Minibinder variants against Salmonidae N-alpha-acetyltransferase 30

The target was N-alpha-acetyltransferase 30 from Salmonidae.

Target sequence: MPTMGMAEIDSSSFDGVLTCSKEVVVMEGDMEDHGTLCAEEDLVASALAATITSQVIVEELRRLGLCSNIEGDVEYVPYESELQMSDIKRLITKDLSEPYSIYTYRYFIHNWPQLCFLAMVDKDCVGAIVCKLDMHKKIHRGYIAMLAVDSRYRRKGIGTYLVKKAIYAMMDDDCDEVVLETEITNQSAQKLYENLGFVRDKRLFQYYLNGVDALRLKLWLR

Starting binder sequence: NLPELDDPTIEMLRNIFEDQKEKTKHLGPEEAEREIKRYMRVALRFVGVEQQYIEALADYYFDKWN

All structures and changes in binding below were predicted by computer, and none was measured in the lab.

Step 1. Phe46Leu, in the binder's second helix, gave a large predicted gain over the starting design. The start had no reliable placement on the target, whereas Leu46 settled against target Tyr100, Thr104 and Phe108 and made a backbone hydrogen bond to target Ser21. Leucine may have fitted this largely aromatic patch better than a bulkier, rigid ring. This variant became the reference.

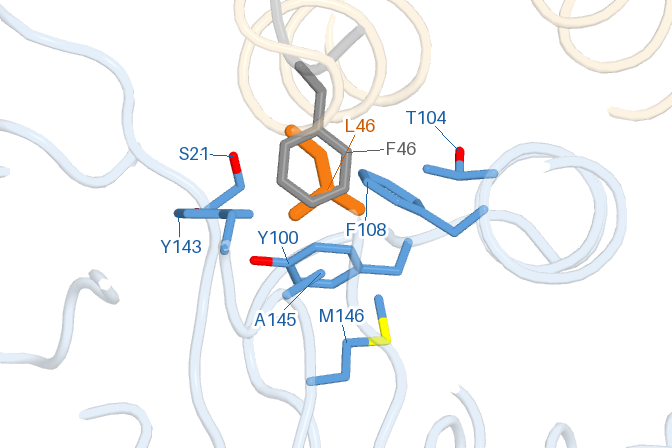
Phe46Leu among target Ser21, Tyr100, Thr104 and Phe108, with the old side chain gray, the new one orange and target residues blue. The close-ups each come from a single predicted structure, whose polar contacts are dashed; only those that persist from model to model count as bonds in the text.

Step 2. Val47Ala, at the next binder position, ranked far lower than the reference. Val47 had rested against target Tyr107 and Phe108, with a backbone hydrogen bond to target Lys132. With alanine the binder's position became uncertain, perhaps because this version of the design depended on valine's extra hydrophobic surface. The reference was unchanged.

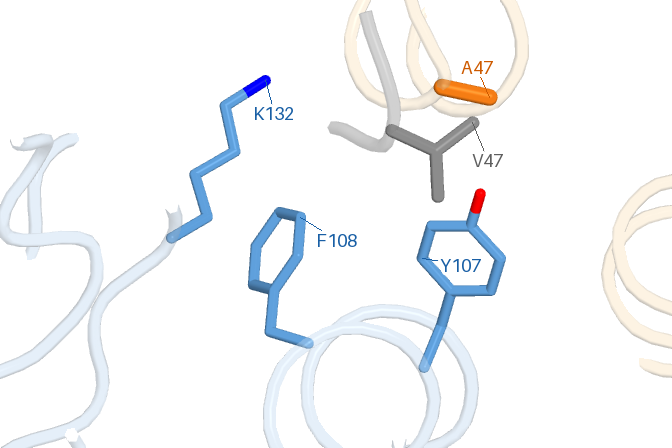
Val47Ala beside target Tyr107, Phe108 and Lys132.

Step 3. Glu55Pro, in the binder's third helix, was predicted to be helpful. Neither residue made a consistent contact with the target, so contacts did not explain the gain. Proline removes a charge and restricts the backbone, and either might have acted indirectly. The new reference carried Leu46 and Pro55.

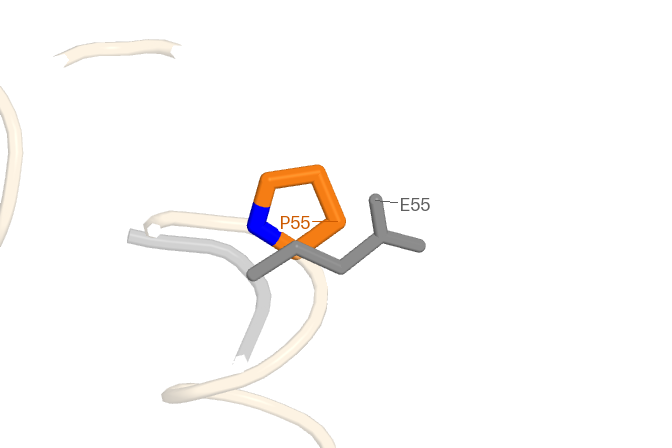
Glu55Pro, with no target residue near enough to be drawn.

Step 4. Tyr39Ile and Gln51Ile together had a strongly negative predicted effect. In the second helix, binder Tyr39 had covered target Pro99, Tyr100 and Ser101. In the third, binder Gln51 had lain against target Tyr207 and hydrogen-bonded to its backbone. Isoleucine offers neither a flat ring nor a polar group, and no dependable complex emerged. The loss could not be assigned to either edit, and both were dropped.

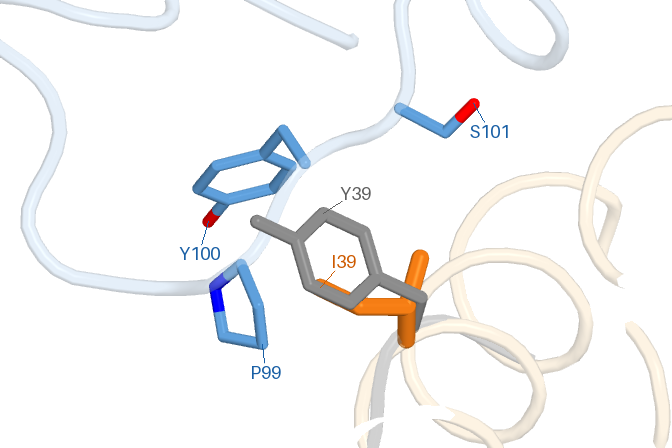
Tyr39Ile overlaid on the earlier pose, with target Pro99, Tyr100 and Ser101.

Step 5. Val42Arg with Arg45Val, both in the second helix, produced a large predicted loss. Binder Val42 had nestled among target Glu98, Pro99, Tyr100 and Leu209. Binder Arg45 had formed a salt bridge with target Glu98, hydrogen-bonded to Tyr100 and leaned on Tyr207 and Tyr208. The variant could not be placed reliably and was discarded, suggesting that an arginine one turn earlier was no substitute.

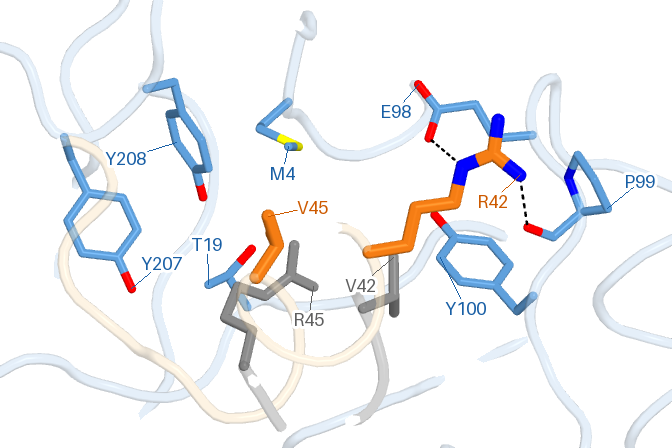
Val42Arg and Arg45Val near target Glu98, Pro99, Tyr100, Tyr207 and Tyr208.

Step 6. Val47Trp was predicted to be highly damaging. Valine's contacts with target Tyr107, Phe108 and Lys132 gave way to an ill-defined complex. Although tryptophan often pairs well with aromatic neighbours, its double ring was probably too large here. Val47 stayed.

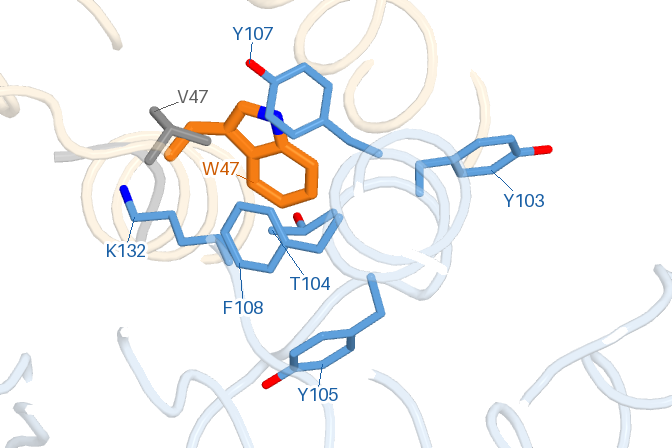
Val47Trp overlaid on the earlier pose, with target Tyr107, Phe108 and Lys132.

Step 7. Arg45Tyr ranked far below the reference and was not kept. The binder no longer had a convincing position. Tyrosine could in principle lie against target Tyr207 and Tyr208, but it cannot reproduce the salt bridge to target Glu98, a plausible cause of the loss.

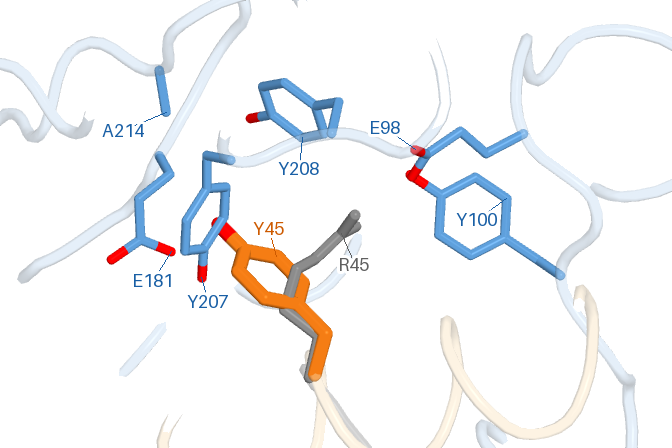
Arg45Tyr on the earlier pose, with target Glu98, Tyr100, Tyr207 and Tyr208.

Step 8. Arg45Val alone was predicted to be very harmful. Short, neutral valine lacks both the charge that suited target Glu98 and the reach toward the target tyrosines, and the complex was again uncertain. This edit was therefore enough for a loss like that of step 5, leaving the effect of Val42Arg unknown. Arg45 remained.

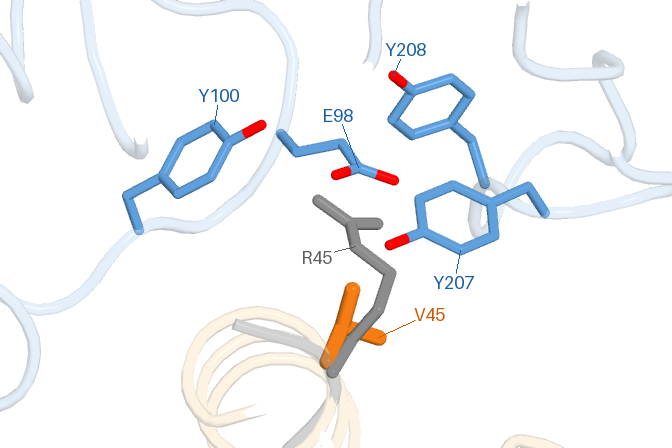
Arg45Val on the earlier pose, with target Glu98, Tyr100, Tyr207 and Tyr208.

Step 9. Asp19Leu, in the binder's first helix, brought a large predicted loss and was dropped. Asp19 had sat against target Tyr103, while the leucine variant found no clear placement. That contact did not explain the result, since leucine can also lie against a ring. The position may favor a small or polar side chain.

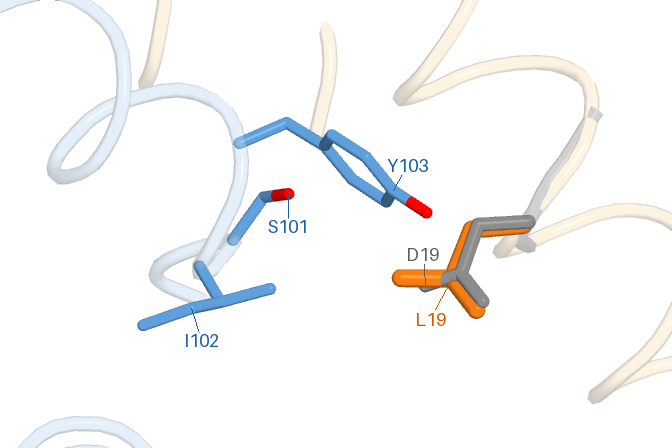
Asp19Leu on the earlier pose, with target Ser101, Ile102 and Tyr103.

Step 10. Asp19Val combined with Val47Phe ranked far lower. The original residues had touched target Tyr103 and the Tyr107 and Phe108 pair, respectively, but the variant gave no trustworthy complex. Lost polarity at binder position 19 and added bulk at 47 echoed steps 9 and 6, so either could have been responsible. Neither was retained.

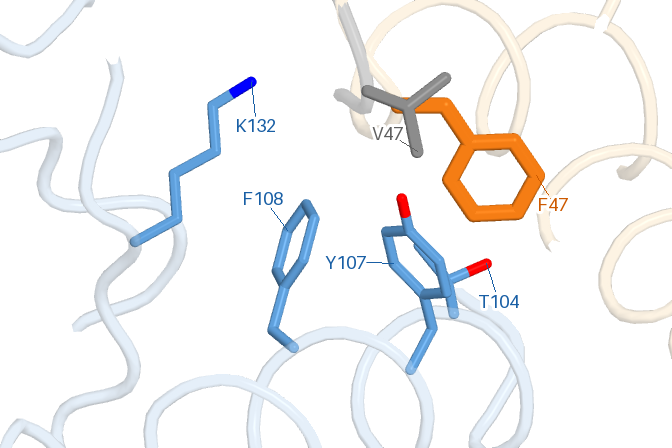
Val47Phe on the earlier pose, with target Thr104, Tyr107, Phe108 and Lys132.

Step 11. For Tyr39Ala, the predicted effect was strongly negative. Alanine removed the ring that had spanned target Pro99, Tyr100 and Ser101, and the binder lost its defined position. This single edit suggested that the target loop needed a broad surface against it. The reference kept Tyr39.

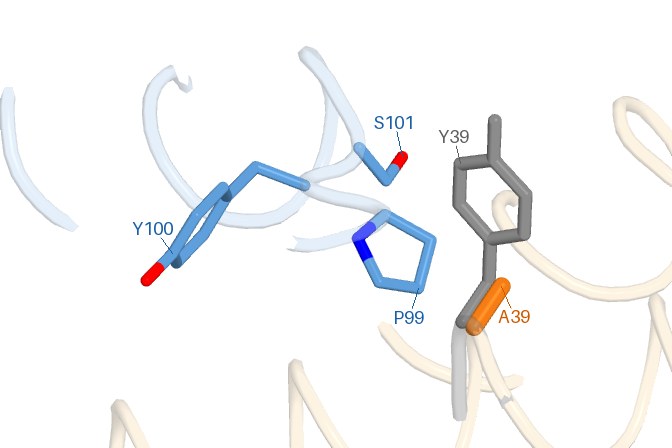
Tyr39Ala on the earlier pose, with target Pro99, Tyr100 and Ser101.

Step 12. Val47Asp was predicted to be severely damaging and was set aside. The binder adopted a different pose, in which Asp47 only grazed target Lys164 in place of valine's contacts with Tyr107, Phe108 and Lys132. Burying a carboxylate against aromatic rings is costly, which may have disfavored the earlier arrangement.

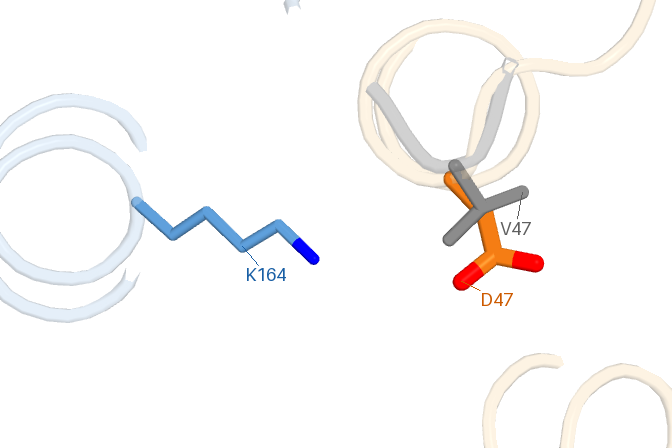
Val47Asp near target Lys164, with the old binder laid onto the new pose.

Step 13. Val42Trp ranked far below the reference. Valine had fitted between the target's Glu98 to Tyr100 stretch and Leu209 on another loop, whereas tryptophan yielded no reliable binding mode. The space between these loops probably could not hold so large a side chain, and Val42 was retained.

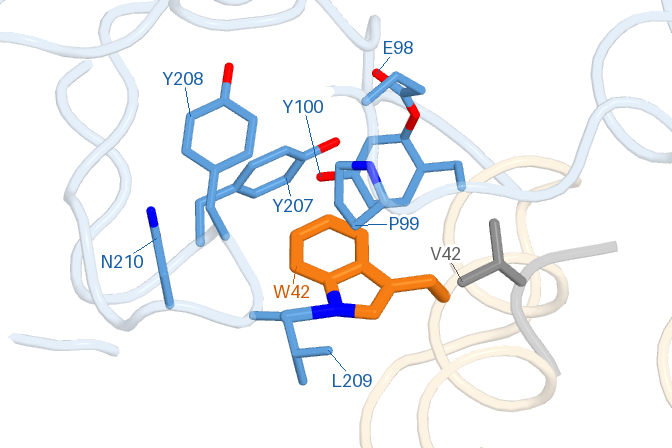
Val42Trp among target Glu98, Pro99, Tyr100 and Leu209.

Step 14. Ala43Thr with Arg45Ala gave a large predicted loss, and both were dropped. Binder Ala43, in the second helix, had only brushed target Thr104, while Arg45 had engaged target Glu98 and the nearby tyrosines. The variant's placement was uncertain. Steps 7 and 8 made the missing arginine a likely cause, although threonine's share was not isolated.

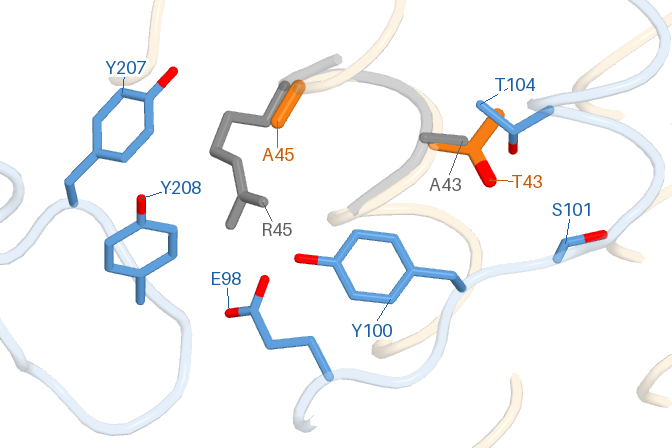
Arg45Ala and Ala43Thr on the earlier pose, with target Glu98, Tyr100, Thr104 and Tyr207.

Step 15. Gln20Glu with Val47Ala was predicted to be advantageous. In the first helix, binder Gln20 had lacked a consistent partner, and Glu20 just reached target Ser101. Binder Ala47 kept the contact with target Tyr107 and the backbone hydrogen bond to Lys132, but not the contact with Phe108. Elsewhere, binder Gln51 gained a hydrogen bond to the backbone of target Gln206, and binder Leu46 lost touch with target Thr104. Val47Ala had ranked far lower in step 2, so its effect apparently depended on Glu20, Pro55 or both. The contacts did not clearly explain the reversal. Both edits joined the reference.

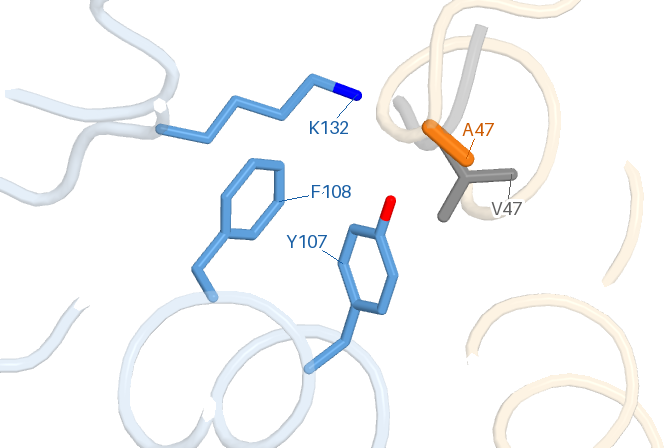
Val47Ala with target Tyr107, Phe108 and Lys132.

Step 16. Tyr39Ile plus Arg45Leu ranked far lower than the new reference. The pair removed both the ring over target Pro99 to Ser101 and the salt bridge to target Glu98, leaving no well-defined complex. Aliphatic side chains seemed a poor exchange, though their separate effects were unresolved here. Neither was carried forward.

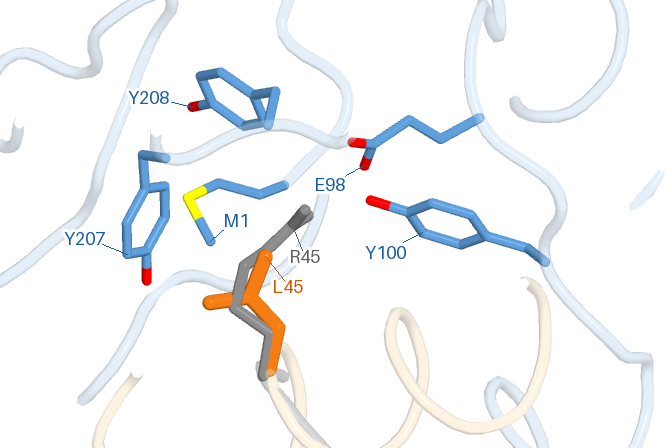
Arg45Leu on the earlier pose, with target Glu98, Tyr100, Tyr207 and Tyr208.

Step 17. Tyr39Glu was predicted to be harmful. The pose shifted, and instead of covering target Pro99 to Ser101, Glu39 formed a salt bridge with target Lys22 while lying close to the like charge of target Glu98. Binder Leu46 regained target Thr104, but binder Arg38, Arg41 and Val42 lost contact with target Pro99, Leu209 and Glu98, respectively. Repulsion and lost packing probably outweighed the new salt bridge, and Tyr39 stayed.

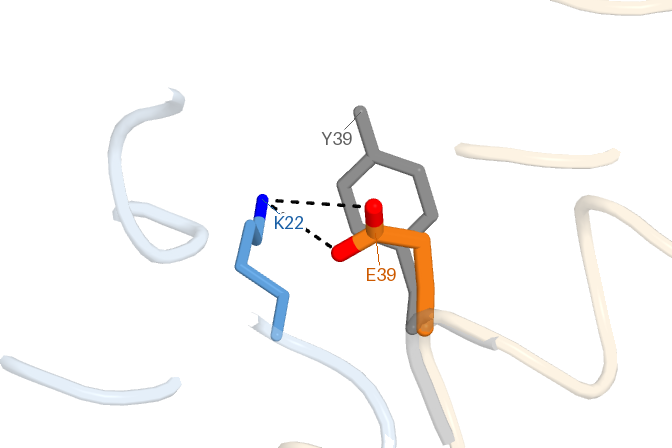
Tyr39Glu near target Lys22, with the old binder laid onto the new pose.

Step 18. Arg45Leu by itself had a strongly negative predicted effect, leaving the reference unchanged. Arginine had paired with target Glu98 and lain along Tyr207 and Tyr208, and with leucine the binder could not be placed with confidence. This edit sufficed for a loss like that of step 16, again suggesting that hydrophobic surface could not replace arginine's charge and reach.

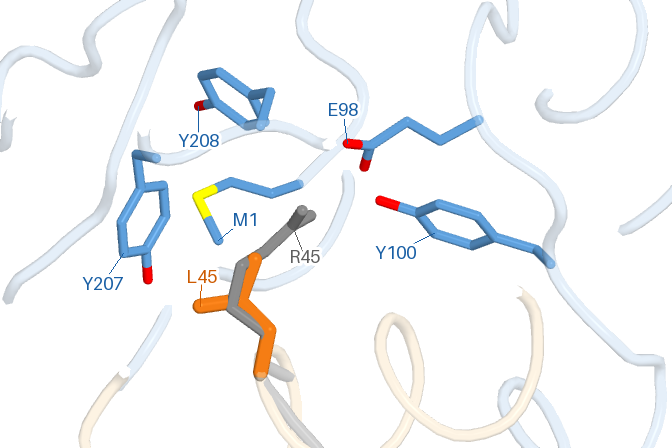
Arg45Leu overlaid on the earlier pose, beside target Glu98, Tyr100, Tyr207 and Tyr208.

The best design overall came from step 15. It carried Gln20Glu, Phe46Leu, Val47Ala and Glu55Pro, and ranked far higher than the start, with a confidently predicted interface.

Final binder sequence: NLPELDDPTIEMLRNIFEDEKEKTKHLGPEEAEREIKRYMRVALRLAGVEQQYIPALADYYFDKWN

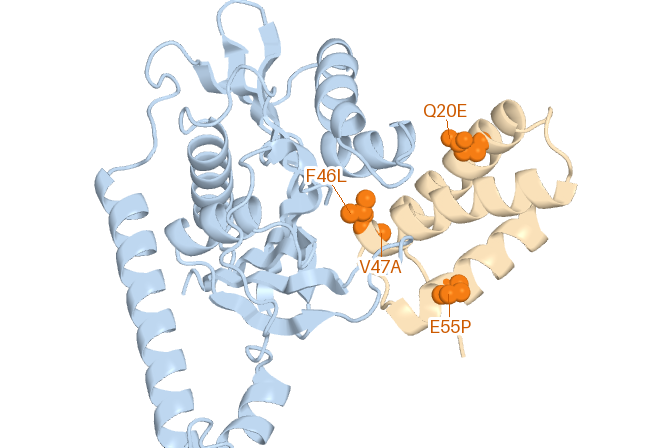
The whole final complex, with the target pale blue, the binder pale orange and side chains that differ from the start as orange spheres.

Against this target, the predictions favored an interface centred on the binder's second helix. They preferred a broad tyrosine ring at position 39 over target Pro99 to Ser101, a compact valine at 42 between the target loops, and leucine rather than phenylalanine at 46 against target Tyr100 and Phe108. At 45 they favored arginine, which reached target Glu98 while lying along Tyr207 and Tyr208, and every variant without it ranked far lower. Position 47, beside target Tyr107, suited a small nonpolar residue: valine, or alanine when Glu20 and Pro55 were also present.

Around this core, binder Pro8, Met12, Asn15, Ile16 and Asp19 lined the target from Ser101 to Tyr107, although only Asp19 among them was varied. Binder Gln51 supplied hydrogen bonds to the backbone of target Phe205 and Gln206. The predictions argued against large rings at binder positions 42 and 47, acidic residues at 39 and 47, alanine at 39, leucine at 19, and any of the tested neutral replacements for Arg45.